Biochemist: The target is a lipocalin/cytosolic fatty-acid binding domain-containing protein from Marivivens.

Target sequence: MKSFLALSVLCASLIACAKAGPETITSYRDRSVPIASRAVFDPAAFEGNWRIIAGFPNADTPDCDPVLSVDRTMILTGCSGGNAYAGGPARYLGQGRYTVDADPMWVLWLAEDGQAAVIGTPDGSMGAILARDTISADRYRAAVTMLEFNGYKTDYLQRY

Starting minibinder: MLEEIIELYKNMPEPQKKAMDKILKKYKESKSPEYKKDILEYFLNFLEEVKKGKGPISFEKEKE

In silico complex, binder last:
Amino acid sequence: MKSFLALSVLCASLIACAKAGPETITSYRDRSVPIASRAVFDPAAFEGNWRIIAGFPNADTPDCDPVLSVDRTMILTGCSGGNAYAGGPARYLGQGRYTVDADPMWVLWLAEDGQAAVIGTPDGSMGAILARDTISADRYRAAVTMLEFNGYKTDYLQRY
Amino acid sequence: MLEEIIELYKNMPEPQKKAMDKILKKYKESKSPEYKKDILEYFLNFLEEVKKGKGPISFEKEKE
């Protein structure tokens, strides 16, 4: 009777497909597409706490509600109500560009009302949609569109 | 302002033009005023930055 054997093969195939998933991806961007930071940018407007609404998966992210804490000298990623698990010393380079623990972090969009932002990196290893609190469905779609303009493969975007 | 956007588009690298084509389609098809406002705001700021010589930087060709 082939029903259990066929089911077992399908389960093994699904597991194999999952192994080819996000943990083997080093860039979420088509890097032939130019990427643009906000060259006219006020870093004071970006400081403070952000909820990470969506991001591209990586091996360092715990299973929690991620939060980004932005200060002139320190940018940290942590769990809501918990300790930081990523980030470090920050330097602002101008034009919406930071280094965080020597890695680039670029602000691609900061809404005029200061309530939403999009971040990424030139190599495409990271990207995220940020909100101070909540984000409307329409604004979320606009943020996704902005990631797409910067070459991000938004099929991989995970909403937290 | 429209003539400047057309000129910006003509000068985009081909991969960026393809990205812009998809976004223009989404913009045209959307019935959401909030979506359209955010997208227009993003691109008007982008256009102003290019006019002032502060525009996008190609990652793969620029020395870091």

Structural biologist: All structures and binding effects here are model predictions, so experiments might show something different.

Biochemist: What does F46V+E60Q do to the binder?

Structural biologist: Predicted binding is essentially unchanged, and the starting design remains the baseline. In the binder's third helix, F46 rests against target A36 and F149, while the smaller valine only grazes F149. In the tail, Q60 gives up a salt bridge to target R31. Neither contact appears essential here.

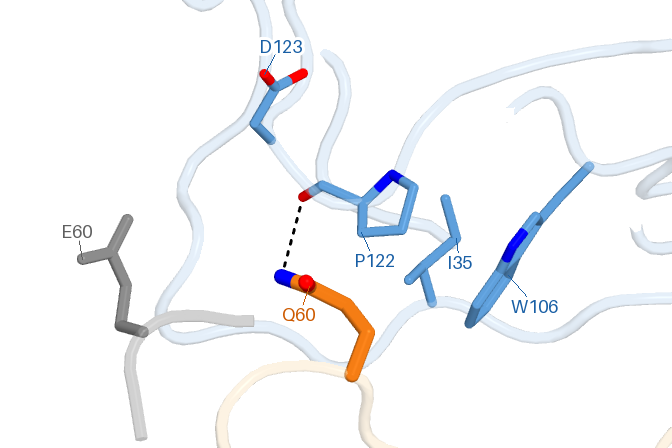
E60Q near target I35, W106, P122 and D123, with the old binder overlaid on the new pose, the old side chain gray, the new orange and target residues blue. Throughout, dashed lines are the polar contacts of just the one model drawn; the text counts only contacts that most of the models share.

Biochemist: And I57K+K63P, both in the tail?

Structural biologist: Computed binding goes up, making this the baseline. K57 keeps the backbone hydrogen bond to target I35 but loses isoleucine's contact with R97, and position 63 has no lasting contact either way. Elsewhere, binder K22 and K26 settle against target F149 and T145, respectively. That may help, though neither edit directly explains the gain.

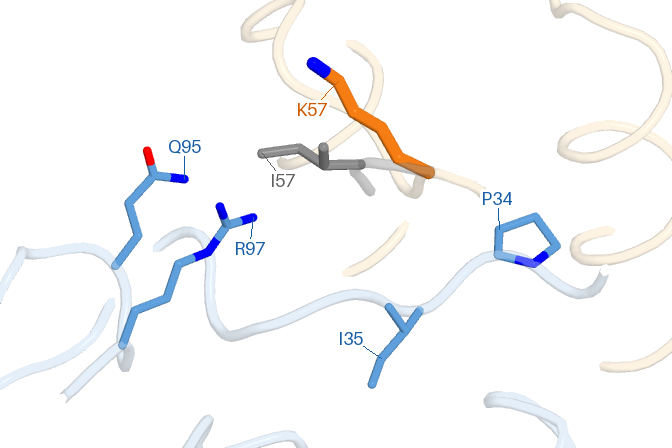
I57K beside target P34, I35, Q95 and R97.

Biochemist: How does I23W+E64L fare?

Structural biologist: It is predicted to bind far more weakly. In the second helix, I23 lies against target F149, whereas tryptophan meets T145 and the binder shifts, losing those new lysine contacts. The ring may be too bulky there. The terminal L64 has no lasting contact.

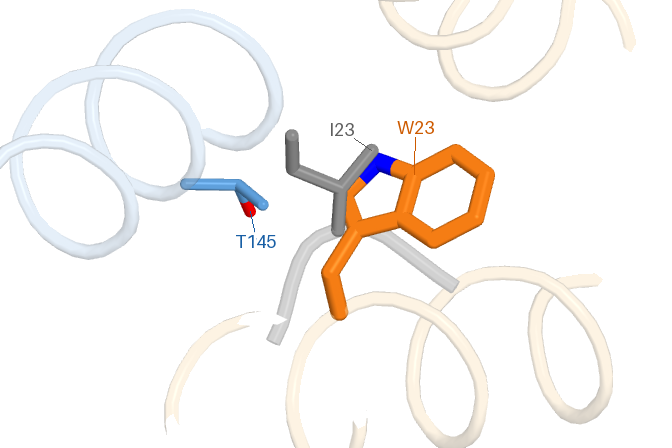
I23W with target T145, the old binder overlaid on the new pose.

Biochemist: What about E48L+E60L?

Structural biologist: Predicted binding is reduced. The glutamates only brush target A39 and R31, and the leucines find no stable partner, so they probably leave greasy surface exposed. The binder also shifts, again losing the contacts of its K22 and K26.

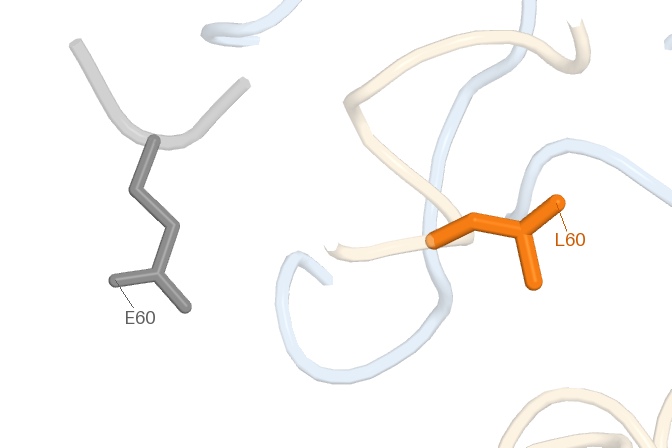
E60L with the old binder overlaid and no target residue close enough to draw.

Biochemist: What happens with S32N+I39K?

Structural biologist: Computed binding drops sharply, and the model cannot place the binder reliably. In the baseline, the binder's loop residue S32 hydrogen-bonds to target D138, while its I39 nestles among A142, T145, M146 and F149. Burying lysine's charge in that largely nonpolar patch is a plausible cause, but the edits aren't separated.

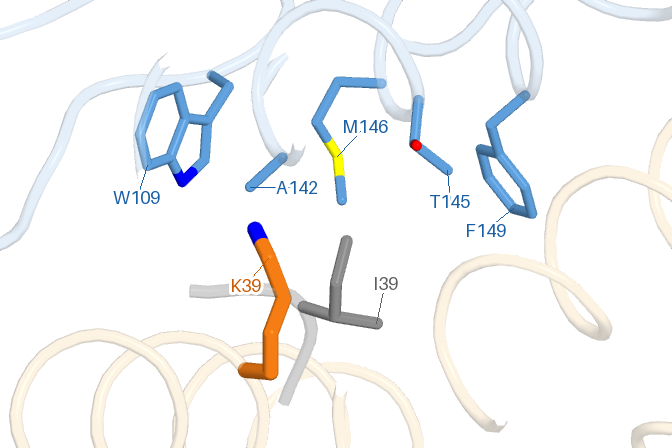
I39K with target W109, A142, T145, M146 and F149.

Biochemist: And A19L+E49L+K61E?

Structural biologist: These are predicted to improve binding, and all three enter the baseline. L19 reaches from the second helix to target F149, adding hydrophobic contact that alanine lacks in the previous baseline. L49 still touches target A39, though without glutamate's hydrogen bonds to A39 and Q95. E61 has no lasting partner. The added packing may outweigh the lost bonds.

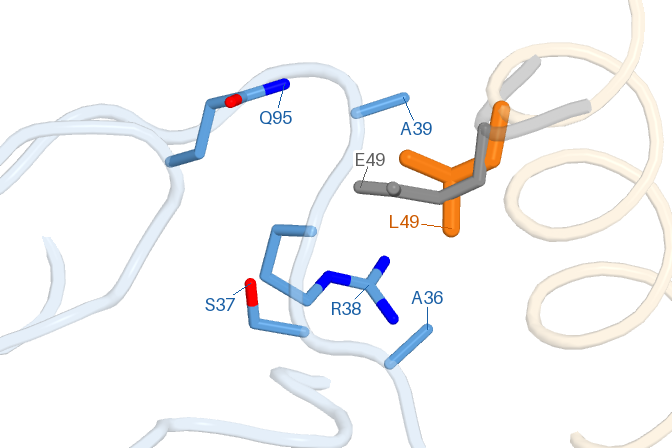
E49L among target A36, S37, R38, A39 and Q95.

Biochemist: What comes of E41D+E62L?

Structural biologist: The variant is predicted to bind more tightly and becomes the baseline. The shorter D41, in the third helix, trades a hydrogen bond to target E112's backbone for one to W109, while staying near E112's negative charge. L62 gives a previously unengaged tail position a nonpolar hold on target W106 and P122. Either could contribute.

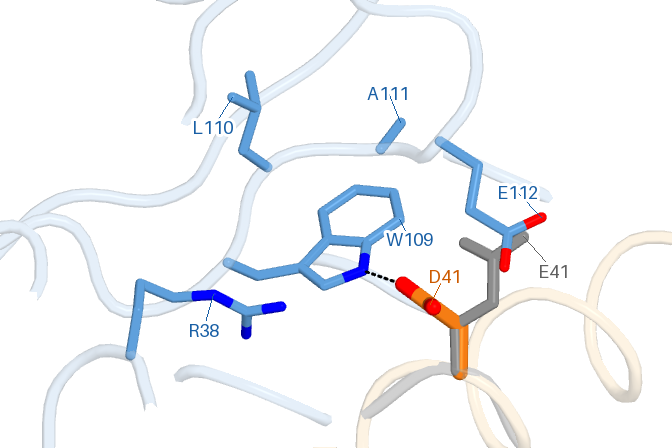
E41D beside target R38, W109, L110, A111 and E112.

Biochemist: How about E48Y+K52P?

Structural biologist: Computed binding goes down. Y48 extends the contact with target A39 to V40, but P52 loses lysine's faint touch on both. The binder shifts, and its K57 loses the backbone bond to target I35. Proline may distort the end of the third helix, displacing the tail.

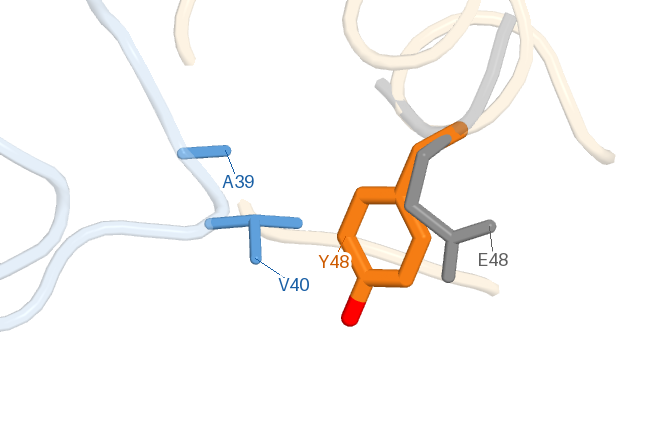
E48Y next to target A39 and V40.

Biochemist: What of L19I+L49S+F59Y?

Structural biologist: This variant is inferior by the score. I19 contacts target P34 instead of F149, and the small, polar S49 scarcely reaches A39. Binder N45 also loses its hydrogen bonds to the target backbone. Y59 keeps phenylalanine's contacts with target R31, P122 and D123, so the lost leucines look likelier to matter.

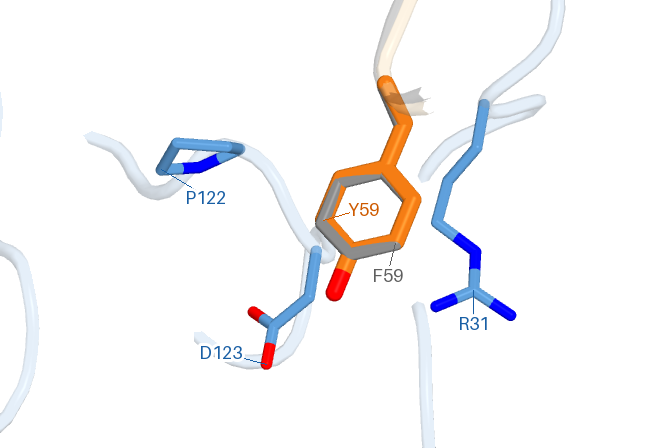
F59Y against target R31, P122 and D123.

Biochemist: And two tail glycines, S58G+F59G?

Structural biologist: They are predicted to impair binding. Position 58 leaves target S32, and position 59 loses both its ring contacts and its backbone bond to R31. Binder K57 and L62 also let go, suggesting that consecutive glycines make the tail too flexible.

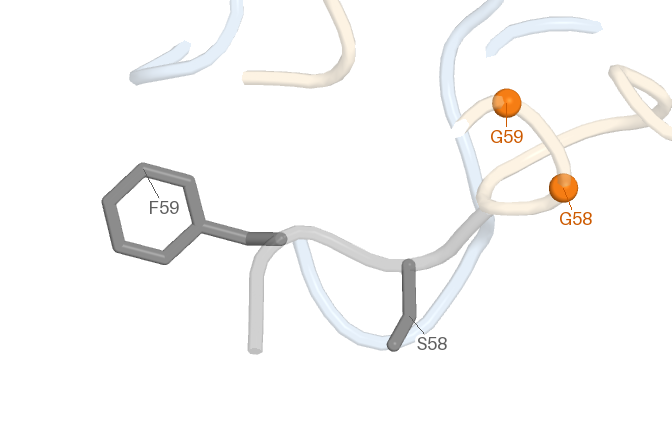
S58G+F59G with the old binder overlaid and no target residue close enough to draw.

Biochemist: What does I23V+L49Y give?

Structural biologist: Predicted binding is greatly reduced, which the contacts don't explain. V23 still touches target F149, while Y49 spreads across target A36 through A39 and hydrogen-bonds to S37 and R97. More contacts need not mean a better fit.

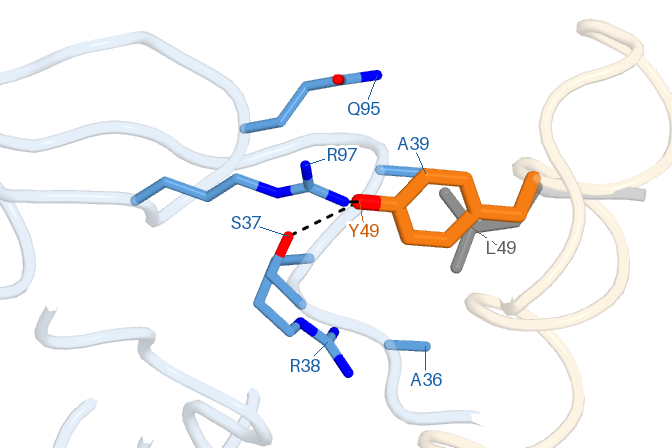
L49Y among target A36, S37, R38, A39, Q95 and R97.

Biochemist: And I23F+K57N?

Structural biologist: Computed binding falls steeply. F23 retains contact with target F149, but N57 loses the backbone bond to I35 and merely skims P34. Binder S58 and F59 also detach from target S32 and R31. The loosened tail may be responsible, though a poor fit at 23 is also possible.

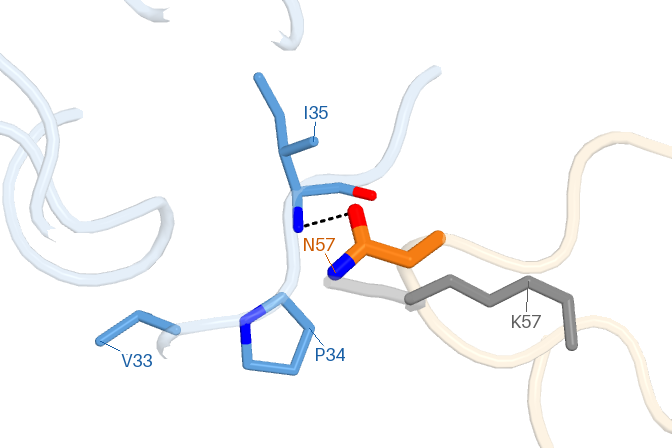
K57N near target V33, P34 and I35.

Biochemist: What about N45D+S58T+F59G?

Structural biologist: Predicted binding holds about level, so the baseline stays. In the third helix, D45 adds a salt bridge to target R38, and its backbone partners change from S37 and A39 to A39 and V40. T58 touches target S32 and P34, while G59 keeps the backbone bond to R31. These gains may offset the missing ring, so F59 isn't indispensable.

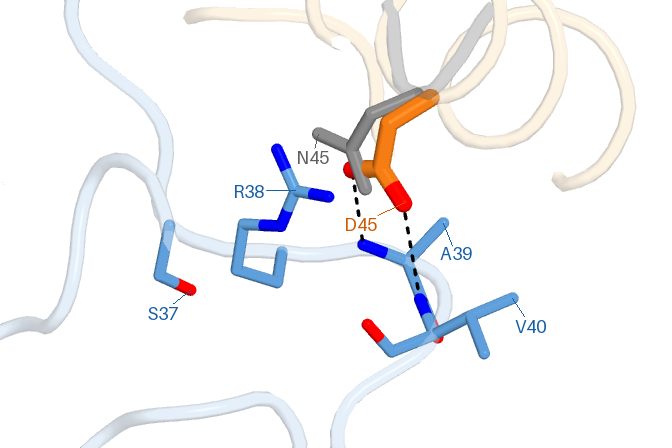
N45D beside target S37, R38, A39 and V40.

Biochemist: How does N45L+L49F turn out?

Structural biologist: It is predicted to bind much more weakly. L45 still lies against target R38, but its side chain cannot hydrogen-bond to the backbone of S37 and A39, perhaps leaving polar groups unsatisfied. F49 adds contact with target A36, while binder K57 loses its backbone bond.

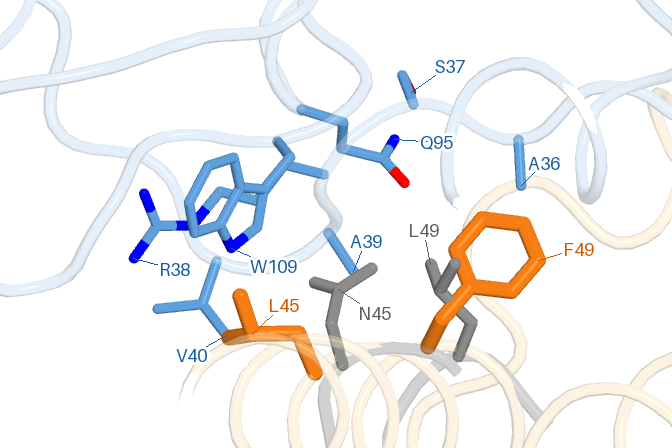
N45L+L49F with target A36, S37, R38, A39, V40, Q95 and W109.

Biochemist: And K26W+Y42H+L62R?

Structural biologist: Computed binding goes down a long way, with no trustworthy arrangement of the complex. In the baseline, Y42 sits against target W109, M146 and F149 and hydrogen-bonds to N150, a role the smaller, more polar histidine may not fill. K26's contacts with target T145 and F149 and L62's hydrophobic hold are also at stake, so the cause is uncertain.

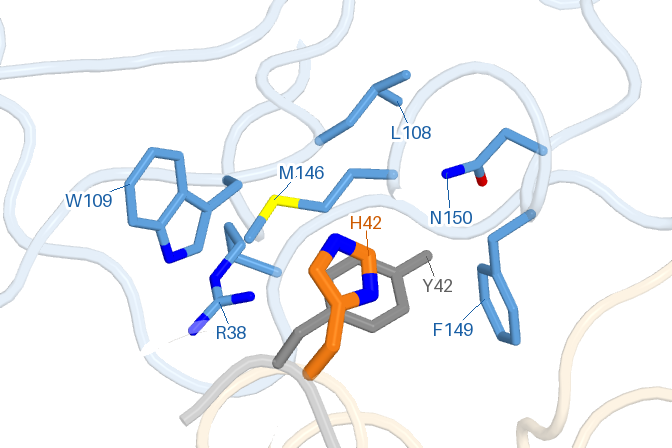
Y42H with target R38, L108, W109, M146, F149 and N150.

Biochemist: What is the effect of P56F+K57F?

Structural biologist: Predicted binding is reduced. F56 moves toward target Q95 and R97, F57 takes proline's place against P34 and A36, and binder S58 inherits the backbone bond to I35. The tail seems to slip by a residue, costing F59 its bond to target R31 and its contact with P122.

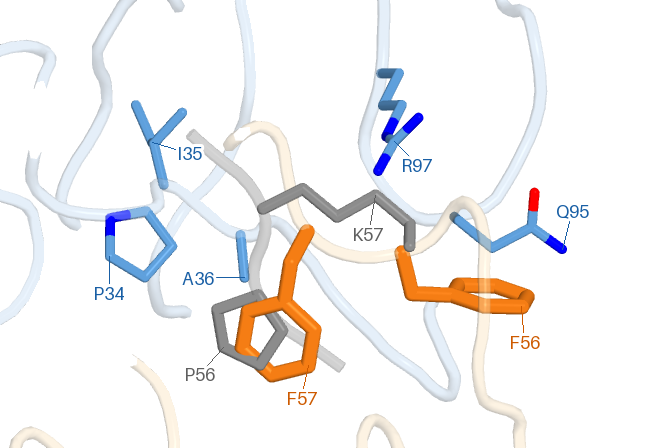
P56F+K57F near target P34, I35, A36, Q95 and R97, the old binder overlaid on the new pose.

Biochemist: And Y42L+K57A+L62R?

Structural biologist: The set is predicted to impair binding severely. L42 keeps target M146 and F149 but loses W109 and the hydrogen bond to N150. A57 loses the backbone bond to target I35, and R62 abandons W106 and P122. New salt bridges elsewhere apparently don't compensate.

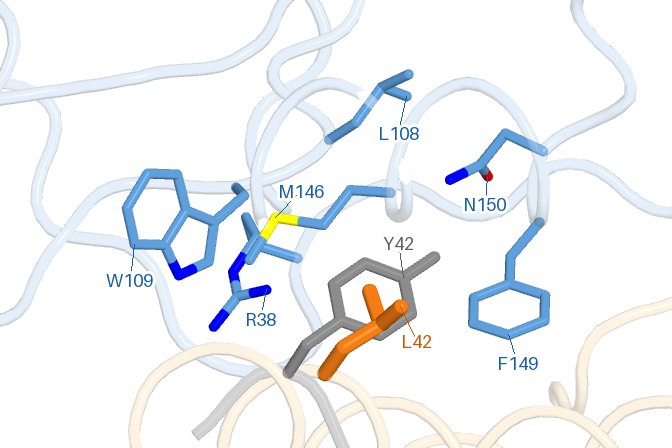
Y42L with target R38, L108, W109, M146, F149 and N150.

Biochemist: Which design is best overall?

Structural biologist: The one carrying A19L+E41D+E49L+I57K+K61E+E62L+K63P. Its predicted binding is far better than the starting design's, and its interface is modelled with confidence.

Final sequence: MLEEIIELYKNMPEPQKKLMDKILKKYKESKSPEYKKDILDYFLNFLELVKKGKGPKSFEELPE

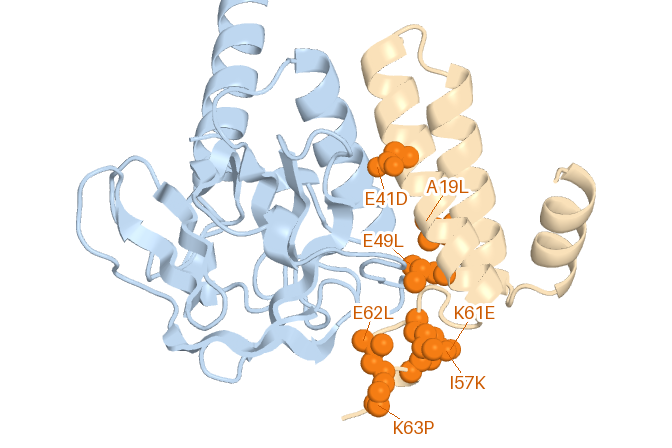
The final complex, with the target pale blue, the binder pale orange and side chains that differ from the start as orange spheres.

Biochemist: So what does this target want from a binder?

Structural biologist: The predictions favor a hydrophobic cover over the target helix around F149, supplied by binder L19, I23, I39 and Y42 and edged by K22 and K26. Tyrosine suits 42 because it both reaches target W109 and hydrogen-bonds to N150. Binder Y35 and D38 hold target T145 and R139 throughout, though neither is varied.

Beside the target loop from S37 to V40, the predictions favor a small hydrogen-bonding residue at binder 45, asparagine or aspartate, and leucine at 49. The tail does best with P56 and K57 keeping its backbone paired with target I35, and L62 against target W106 and P122.

Since the edits come in groups, individual roles remain inferences. Still, the predictions argue against charge at binder 39, replacing I23 or Y42, aromatics at 49, exposed leucines, proline at 52 and consecutive glycines in the tail.